A nanobody against an Alteromonadaceae arsenate reductase

The target is an arsenate reductase from Alteromonadaceae, or possibly one domain of it. Its site combines helices, loops and a short strand, drawn largely from the C-terminal end of the chain.

Target sequence: MSALRLYHNPRCSKSRQTLALLEQNNITVTPILYLQTGLTESEVLRLKKKLGVTSLLSMMRPKEAEFAAQKLTKASDEAALLAGLLAAPKLLERPILETEDAAAIGRPPEQVLAIIDQG

Starting nanobody: QVQLQESGGGLVQAGDSLRLSCAASGRIDSYNLLGWFRQAPGKEREFVAASAKFNLYADSVKGRFTISRNNAKNTVYLQMNSLKPEDTAVYYCVALNFRGGSGYHSGNTDWYWGQGTQVTVSS

Backbone model:
């Protein structure tokens, strides 16, 4: 059985909607409460690869006040973006569904359905 | 790029059935997700059904609605049975295309929407 991981923020409506959608369709996921556990470098780089983004900026939330507080701009290099994201996990765009081979940001929530391999 | 044209909407009574069709201007088998959303007056658009690797449904329509497709005709269908007044909405056909990479994010995904077809279910 392939493990499905959902990077989840229970206070985010899109994150809750995505989890509900998956549960309604009998798709079991392991919620990753990344605001409580933090993020590791390996998790972030794995998600970057599976999402297919060329910059971490595409999986972050630059409008959050913490982005500027971490001294980040849209011109920051990848090392700075990574360090900022590890220091401030709230900068991660959410939710993110991760499968064995792929990842999808649930904005809109239904986008994650495109990577589901089992019904 | 793809043009989507819905048809089959109308006025029906509670308990009736309708079948919506969505004709695409190109091949539908190359899209990562095809589906239906709906929007009632004054409400946000909401998900109804999707045809990806599996058929997936909103909880409110499970057991009553069935999505299907005919790739040879480039057409997606929504069979709606046991209609209720709360199903009254404009129904939109959608297609999701992915431009490369291994995943889906705002920078590499395109959503295409039809113009919508009205379904009205009287009590």
């Amino acid at each position: 059985m392939s493990a499905l991981r959902l990077y989840h923020n229970p206070r985010c409506s899109k994150s809750r909607q995505t989890l509900a959608l998956l549960e309604q369709n009998n798709i079991t996921v392991t919620p990753i409460l990344y605001l409580q556990t933090g993020l590791t470098e390996s998790e972030v780089l794995r998600l970057k690869k599976k999402l297919g983004v060329t910059s971490l900026l595409s999986m972050m939330r630059p409008k959050e006040a913490e982005f500027a507080a971490q001294k980040l701009t849209k011109a920051s290099d990848e090392a700075a973006l990574l360090a900022g994201l590890l220091a401030a996990p709230k900068l991660l765009e959410r939710p993110i569904l991760e499968t064995e081979d792929a990842a999808a940001i649930g904005r809109p929530p239904e986008q994650v359905l495109a990577i589901i391999d089992q019904g | 790029q793809v043009q989507l044209q819905e048809s089959g909407g109308g006025l029906v009574q509670a308990g009736d059935s309708l079948r919506l069709s969505c004709a695409a201007s190109g091949r539908i088998d190359s899209y990562n997700l095809l589906g239906w959303f709906r929007q009632a007056p004054g409400k946000e658009r909401e998900f109804v059904a999707a045809s990806a690797k599996f058929n997936l449904y909103a909880d409110s329509v499970k057991g009553r609605f069935t999505i299907s497709r005919n790739n040879a005709k480039n057409t997606v269908y929504l069979q709606m049975n046991s209609l209720k007044p709360e199903d009254t909405a404009v129904y939109y056909c959608v297609a999701l295309n992915f431009r490369g990479g291994s995943g889906y994010h705002s920078g590499n995904t395109d959503w295409y929407w039809g113009q919508g077809t009205q379904v009205t279910v009287s009590s």

Residues are numbered sequentially along each chain, not by an antibody scheme. All structures and binding outcomes here are computed; none is measured. Each mutant is made from, and compared with, the best design so far, called the incumbent.

1. Phe54Leu alters a CDR2 residue that rests against the target's tail, Ile116 through Gly119. By the model, the mutant is far more likely to bind, and it becomes the incumbent. Leucine keeps all those contacts except Gly119, while binder Lys53 gains target Ile116 and binder Thr109 settles against target Gln111. A branched aliphatic side chain probably fits here better than a ring.

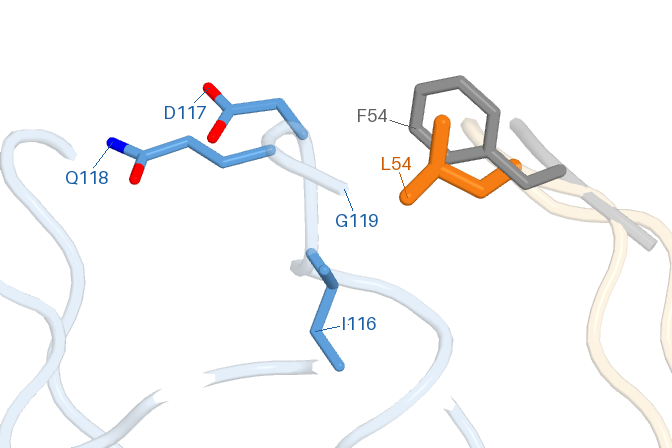
Phe54Leu beside target Ile116 to Gly119, with the old side chain gray, the new one orange and the target blue. Throughout, dashed lines are the polar contacts of just the one model drawn; a bond that most other predictions lack is treated as absent in the text.

2. Ser102Glu replaces a CDR3 serine hydrogen-bonded to the backbone of target Lys50. The ranking hardly moves, and the incumbent stays. Glutamate only grazes target Leu51 and Gly52, so the serine's bond appears dispensable.

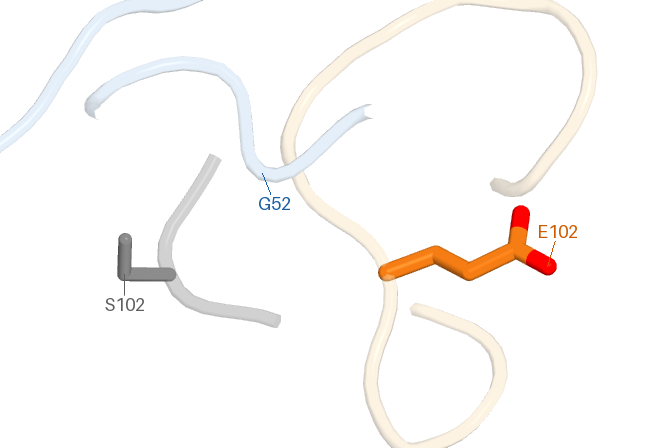
Ser102Glu near target Gly52, with the old binder laid onto the new pose.

3. Asp59Val removes a CDR2 charge lying against target Gln24. The swap is predicted to be harmless but no gain, and is not kept. Valine still meets Gln24, although binder Lys62 loses its hold on target Gln24 and Asn25. Neither the charge nor those lysine contacts seem essential.

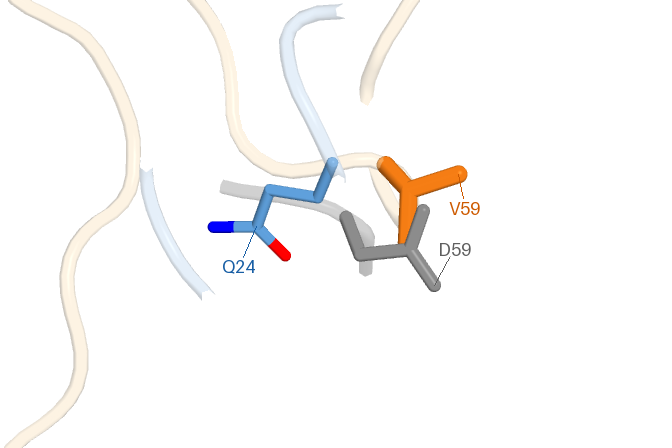
Asp59Val beside target Gln24.

4. His105Asn shrinks a CDR3 residue that touches target Val53 and Ile105. The prediction is essentially level, leaving the incumbent in place. Asparagine retains only Val53, suggesting that the ring's reach to Ile105 adds little.

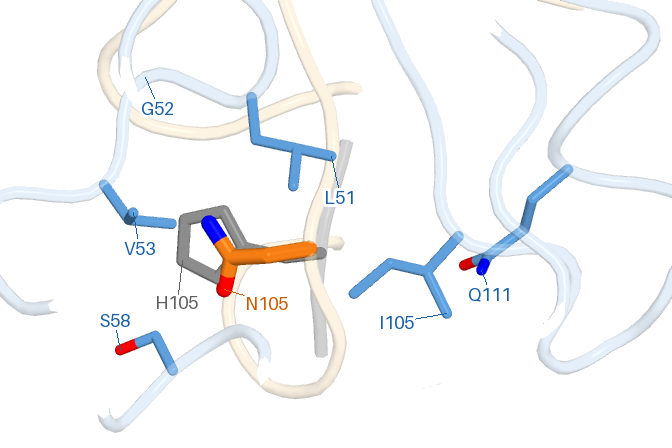
His105Asn among target residues including Val53 and Ile105.

5. Ala50Gly deletes a CDR2 methyl group that just brushes target Leu113. The mutant ranks lower and is dropped. Glycine makes no lasting contact, and binder Leu33 also loses Leu113. The methyl may support the hydrophobic cluster there, or glycine may loosen the binder's backbone.

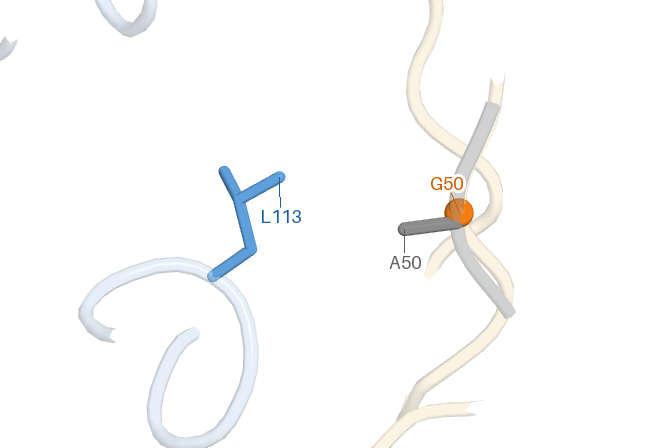
Ala50Gly near target Leu113.

6. Leu33Val/Ser102Lys/Gly103Asn changes a CDR1 leucine lying on target Leu113 and Ala114, plus two CDR3 residues hydrogen-bonded to the backbone of target Lys50. It comes out far behind in the prediction and is discarded. The model cannot place this mutant reliably, so its contacts are unknown and no single swap can be blamed.

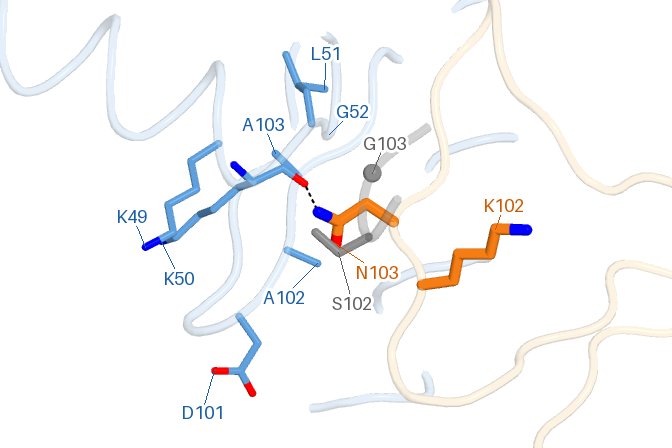
Ser102Lys and Gly103Asn near target Lys49 to Gly52 and Asp101 to Ala103.

7. Tyr104His replaces a CDR3 residue whose backbone pairs with target Ala103 and Ile105, and which contacts target Ala104, Gln111, Ala114 and Ile115. It ranks about even, and the incumbent stands. Histidine makes only glancing contacts, while binder Ala52 gains target Ala114. The tyrosine's many interactions apparently matter less than they look.

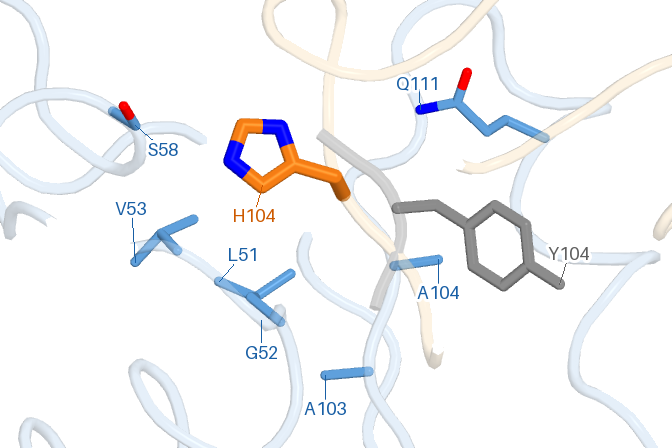
Tyr104His near target Leu51, Ala103, Ala104 and Gln111.

8. Ala50Phe/Tyr104Met/Thr109Ser alters the alanine near target Leu113, the same tyrosine, and a threonine that touches and hydrogen-bonds to target Gln111. The combination is predicted to be very harmful and is rejected. Phenylalanine reaches target Glu110 and Leu113, methionine keeps the backbone pairing but loses Ile115, and serine keeps only the hydrogen bond. Binder Lys53 loses target Ile116. Crowding at position 50 is plausible, but no swap is isolated.

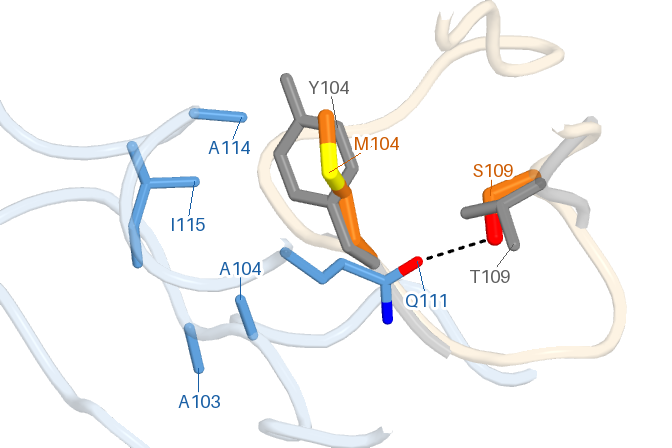
Tyr104Met and Thr109Ser near target Ala103, Ala104, Gln111, Ala114 and Ile115.

9. Leu54His changes the leucine lying along target Ile116, Asp117 and Gln118. The model rates the mutant far less likely to bind, so leucine stays. Histidine touches only Asp117, and binder Lys53 again loses Ile116. Set beside phenylalanine, this suggests that the position needs both nonpolar character and the right shape.

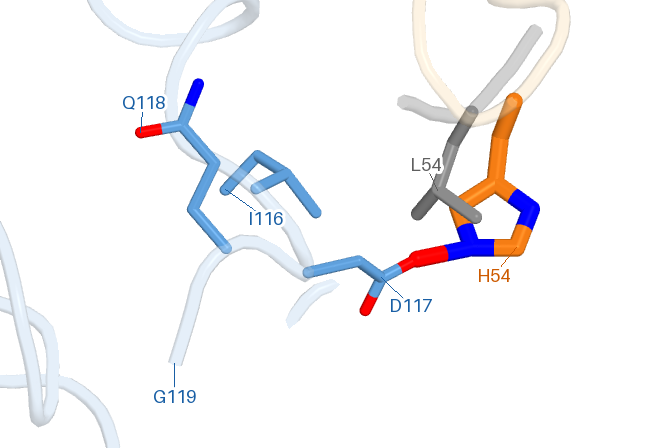
Leu54His beside target Ile116 to Gly119.

10. Asp59His revisits the aspartate beside target Gln24. No real difference is predicted, and the swap is not adopted. Histidine maintains the contact, while binder Lys62 slips off target Asn25. With acid, valine and imidazole all tolerated, this position seems indifferent to chemistry.

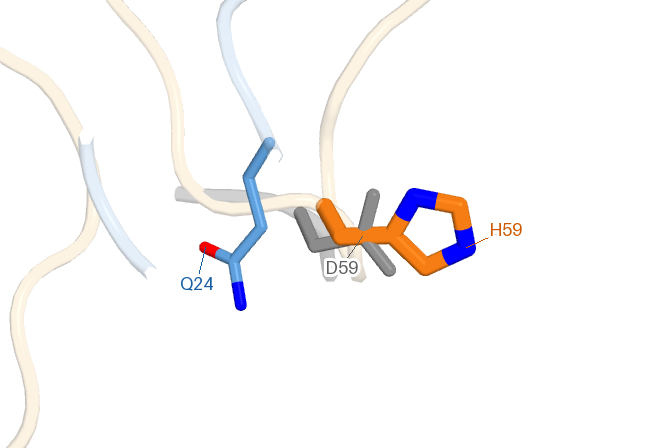
Asp59His beside target Gln24.

11. Asn108Arg changes a CDR3 residue with no persistent target contact. The swap is expected to help, and the mutant becomes the incumbent. Arginine makes no persistent contact either. Binder Ala52 gains target Ala114, while binder Tyr104 loses target Ala104 and its pairing with Ala103 and Ile105. These contacts do not explain the gain; an indirect effect on loop shape or charge is possible.

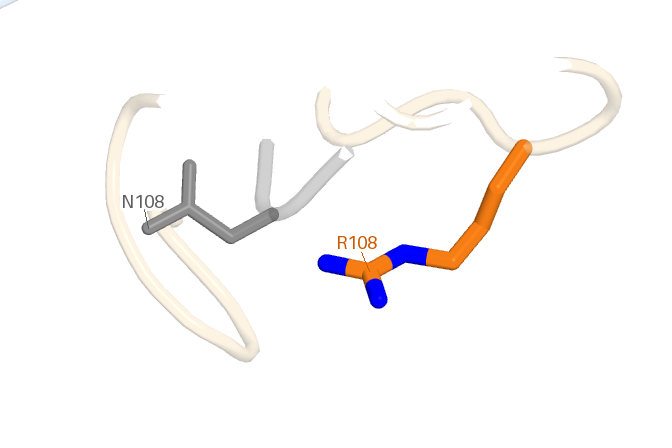
Asn108Arg, with the old binder laid onto the new pose and no target residue close enough to draw.

12. Ala50Pro replaces the alanine at the edge of target Leu113. The mutant ranks far lower and is set aside. No dependable pose emerges. Proline lacks an amide hydrogen and restricts the backbone, so it may distort the strand leading into CDR2.

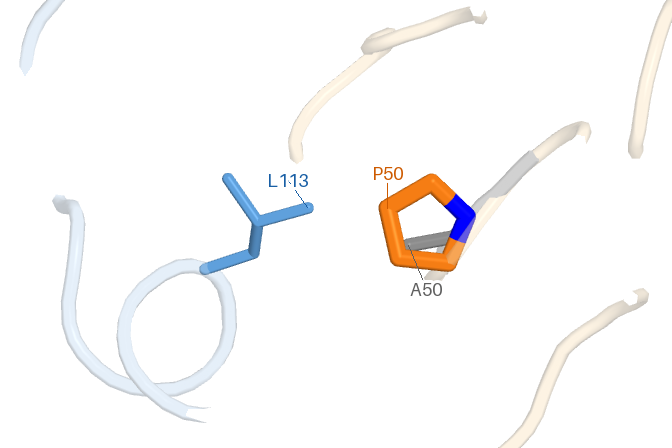
Ala50Pro near target Leu113, with the mutant laid onto the earlier design's pose.

13. Gly103Leu adds a side chain where the incumbent's glycine skims target Leu51, Val53, Ser58, Ile105 and Gln111. The swap is expected to hurt and is not kept. Leucine brushes only Leu51, so the loop may need glycine's small size or flexibility to lie close.

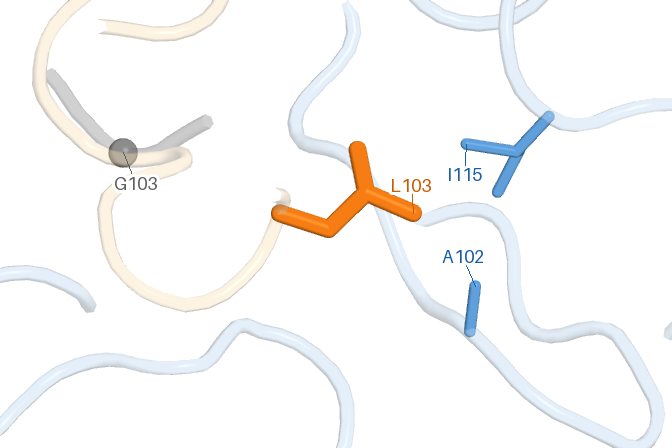
Gly103Leu near target Ala102 and Ile115, with the old binder laid onto the new pose.

14. Tyr57Thr/Gly103Tyr/Tyr104Ile changes that glycine and two tyrosines, whose backbones bond to target Asn25 and, now, Ser58 respectively. It comes out behind in the prediction, and the incumbent holds. Thr57 keeps the Asn25 bond, Tyr103 meets target Val53, and Ile104 has no stable contact. The result fits a preference for glycine at 103, though the other swaps may contribute.

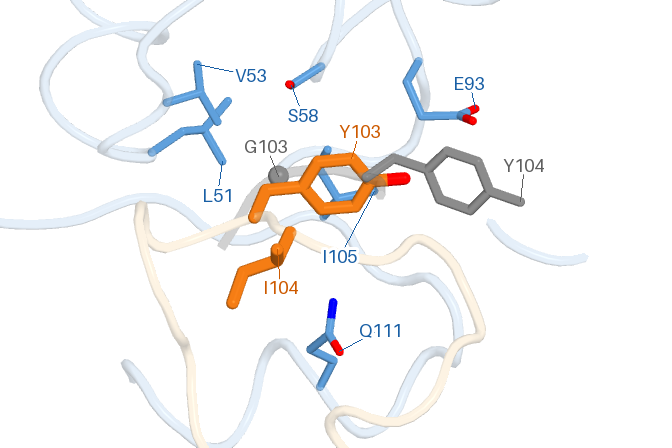
Gly103Tyr and Tyr104Ile near target Leu51, Val53, Ser58 and Ile105.

15. Leu56Phe/Ser106Gly/Thr109Gly changes a CDR2 leucine touching target Asn25 and Leu113, and two CDR3 residues that lack lasting contacts in the incumbent. The mutant ranks higher and takes over, with a shifted pose. Phenylalanine extends its reach to target Ile27 and Ile116. Gly106 pairs with the backbone of target Leu51 and Ile105, and the Gly109 backbone bonds to target Gln111. Binder Tyr104 now contacts Leu51 and bonds to the Ala103 backbone. Fuller hydrophobic contact and a more pliable loop may both help, but credit cannot be divided.

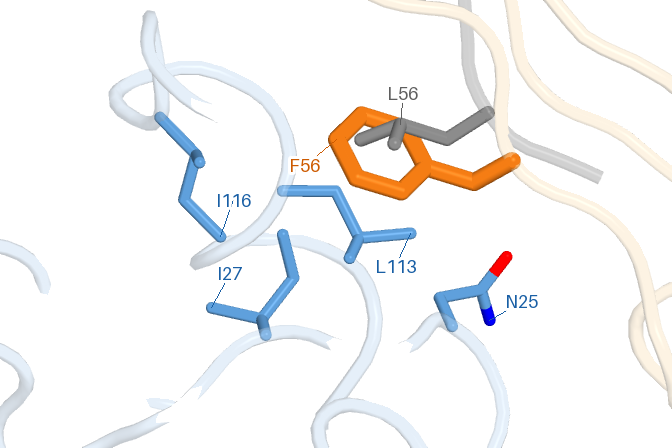
Leu56Phe among target Asn25, Ile27, Leu113 and Ile116.

The best design overall carries Phe54Leu/Leu56Phe/Ser106Gly/Asn108Arg/Thr109Gly. It ranks far above the start, and its interface is predicted with confidence.

Final sequence: QVQLQESGGGLVQAGDSLRLSCAASGRIDSYNLLGWFRQAPGKEREFVAASAKLNFYADSVKGRFTISRNNAKNTVYLQMNSLKPEDTAVYYCVALNFRGGSGYHGGRGDWYWGQGTQVTVSS

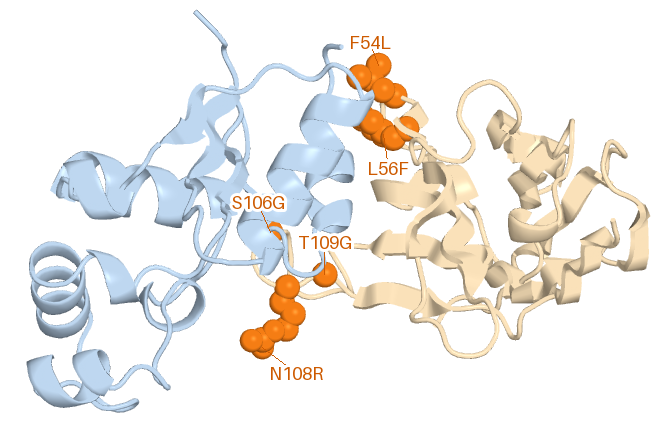
The final complex, with the target pale blue, the binder pale orange and side chains that differ from the start as orange spheres.

The predictions favor nonpolar cover for the target's C-terminal helix and tail. Binder Leu33, Phe47 and Phe56 surround target Leu113, binder Phe37 meets Glu110, and binder Leu96, Phe98 and Trp111 gather around Gln111. The clearest preference is for leucine at binder position 54, against target Ile116 to Gln118.

In CDR3, the model favors glycine at 103 and arginine at 108, the latter for unclear reasons. Glycines at 106 and 109, which offer backbone hydrogen bonds, are supported only as a set with Phe56. Binder positions 59, 102, 104 and 105 tolerated the single swaps tried. The changes to avoid, by these predictions, are rings at 54, bulk at 103, and glycine, proline or possibly a large side chain in place of Ala50.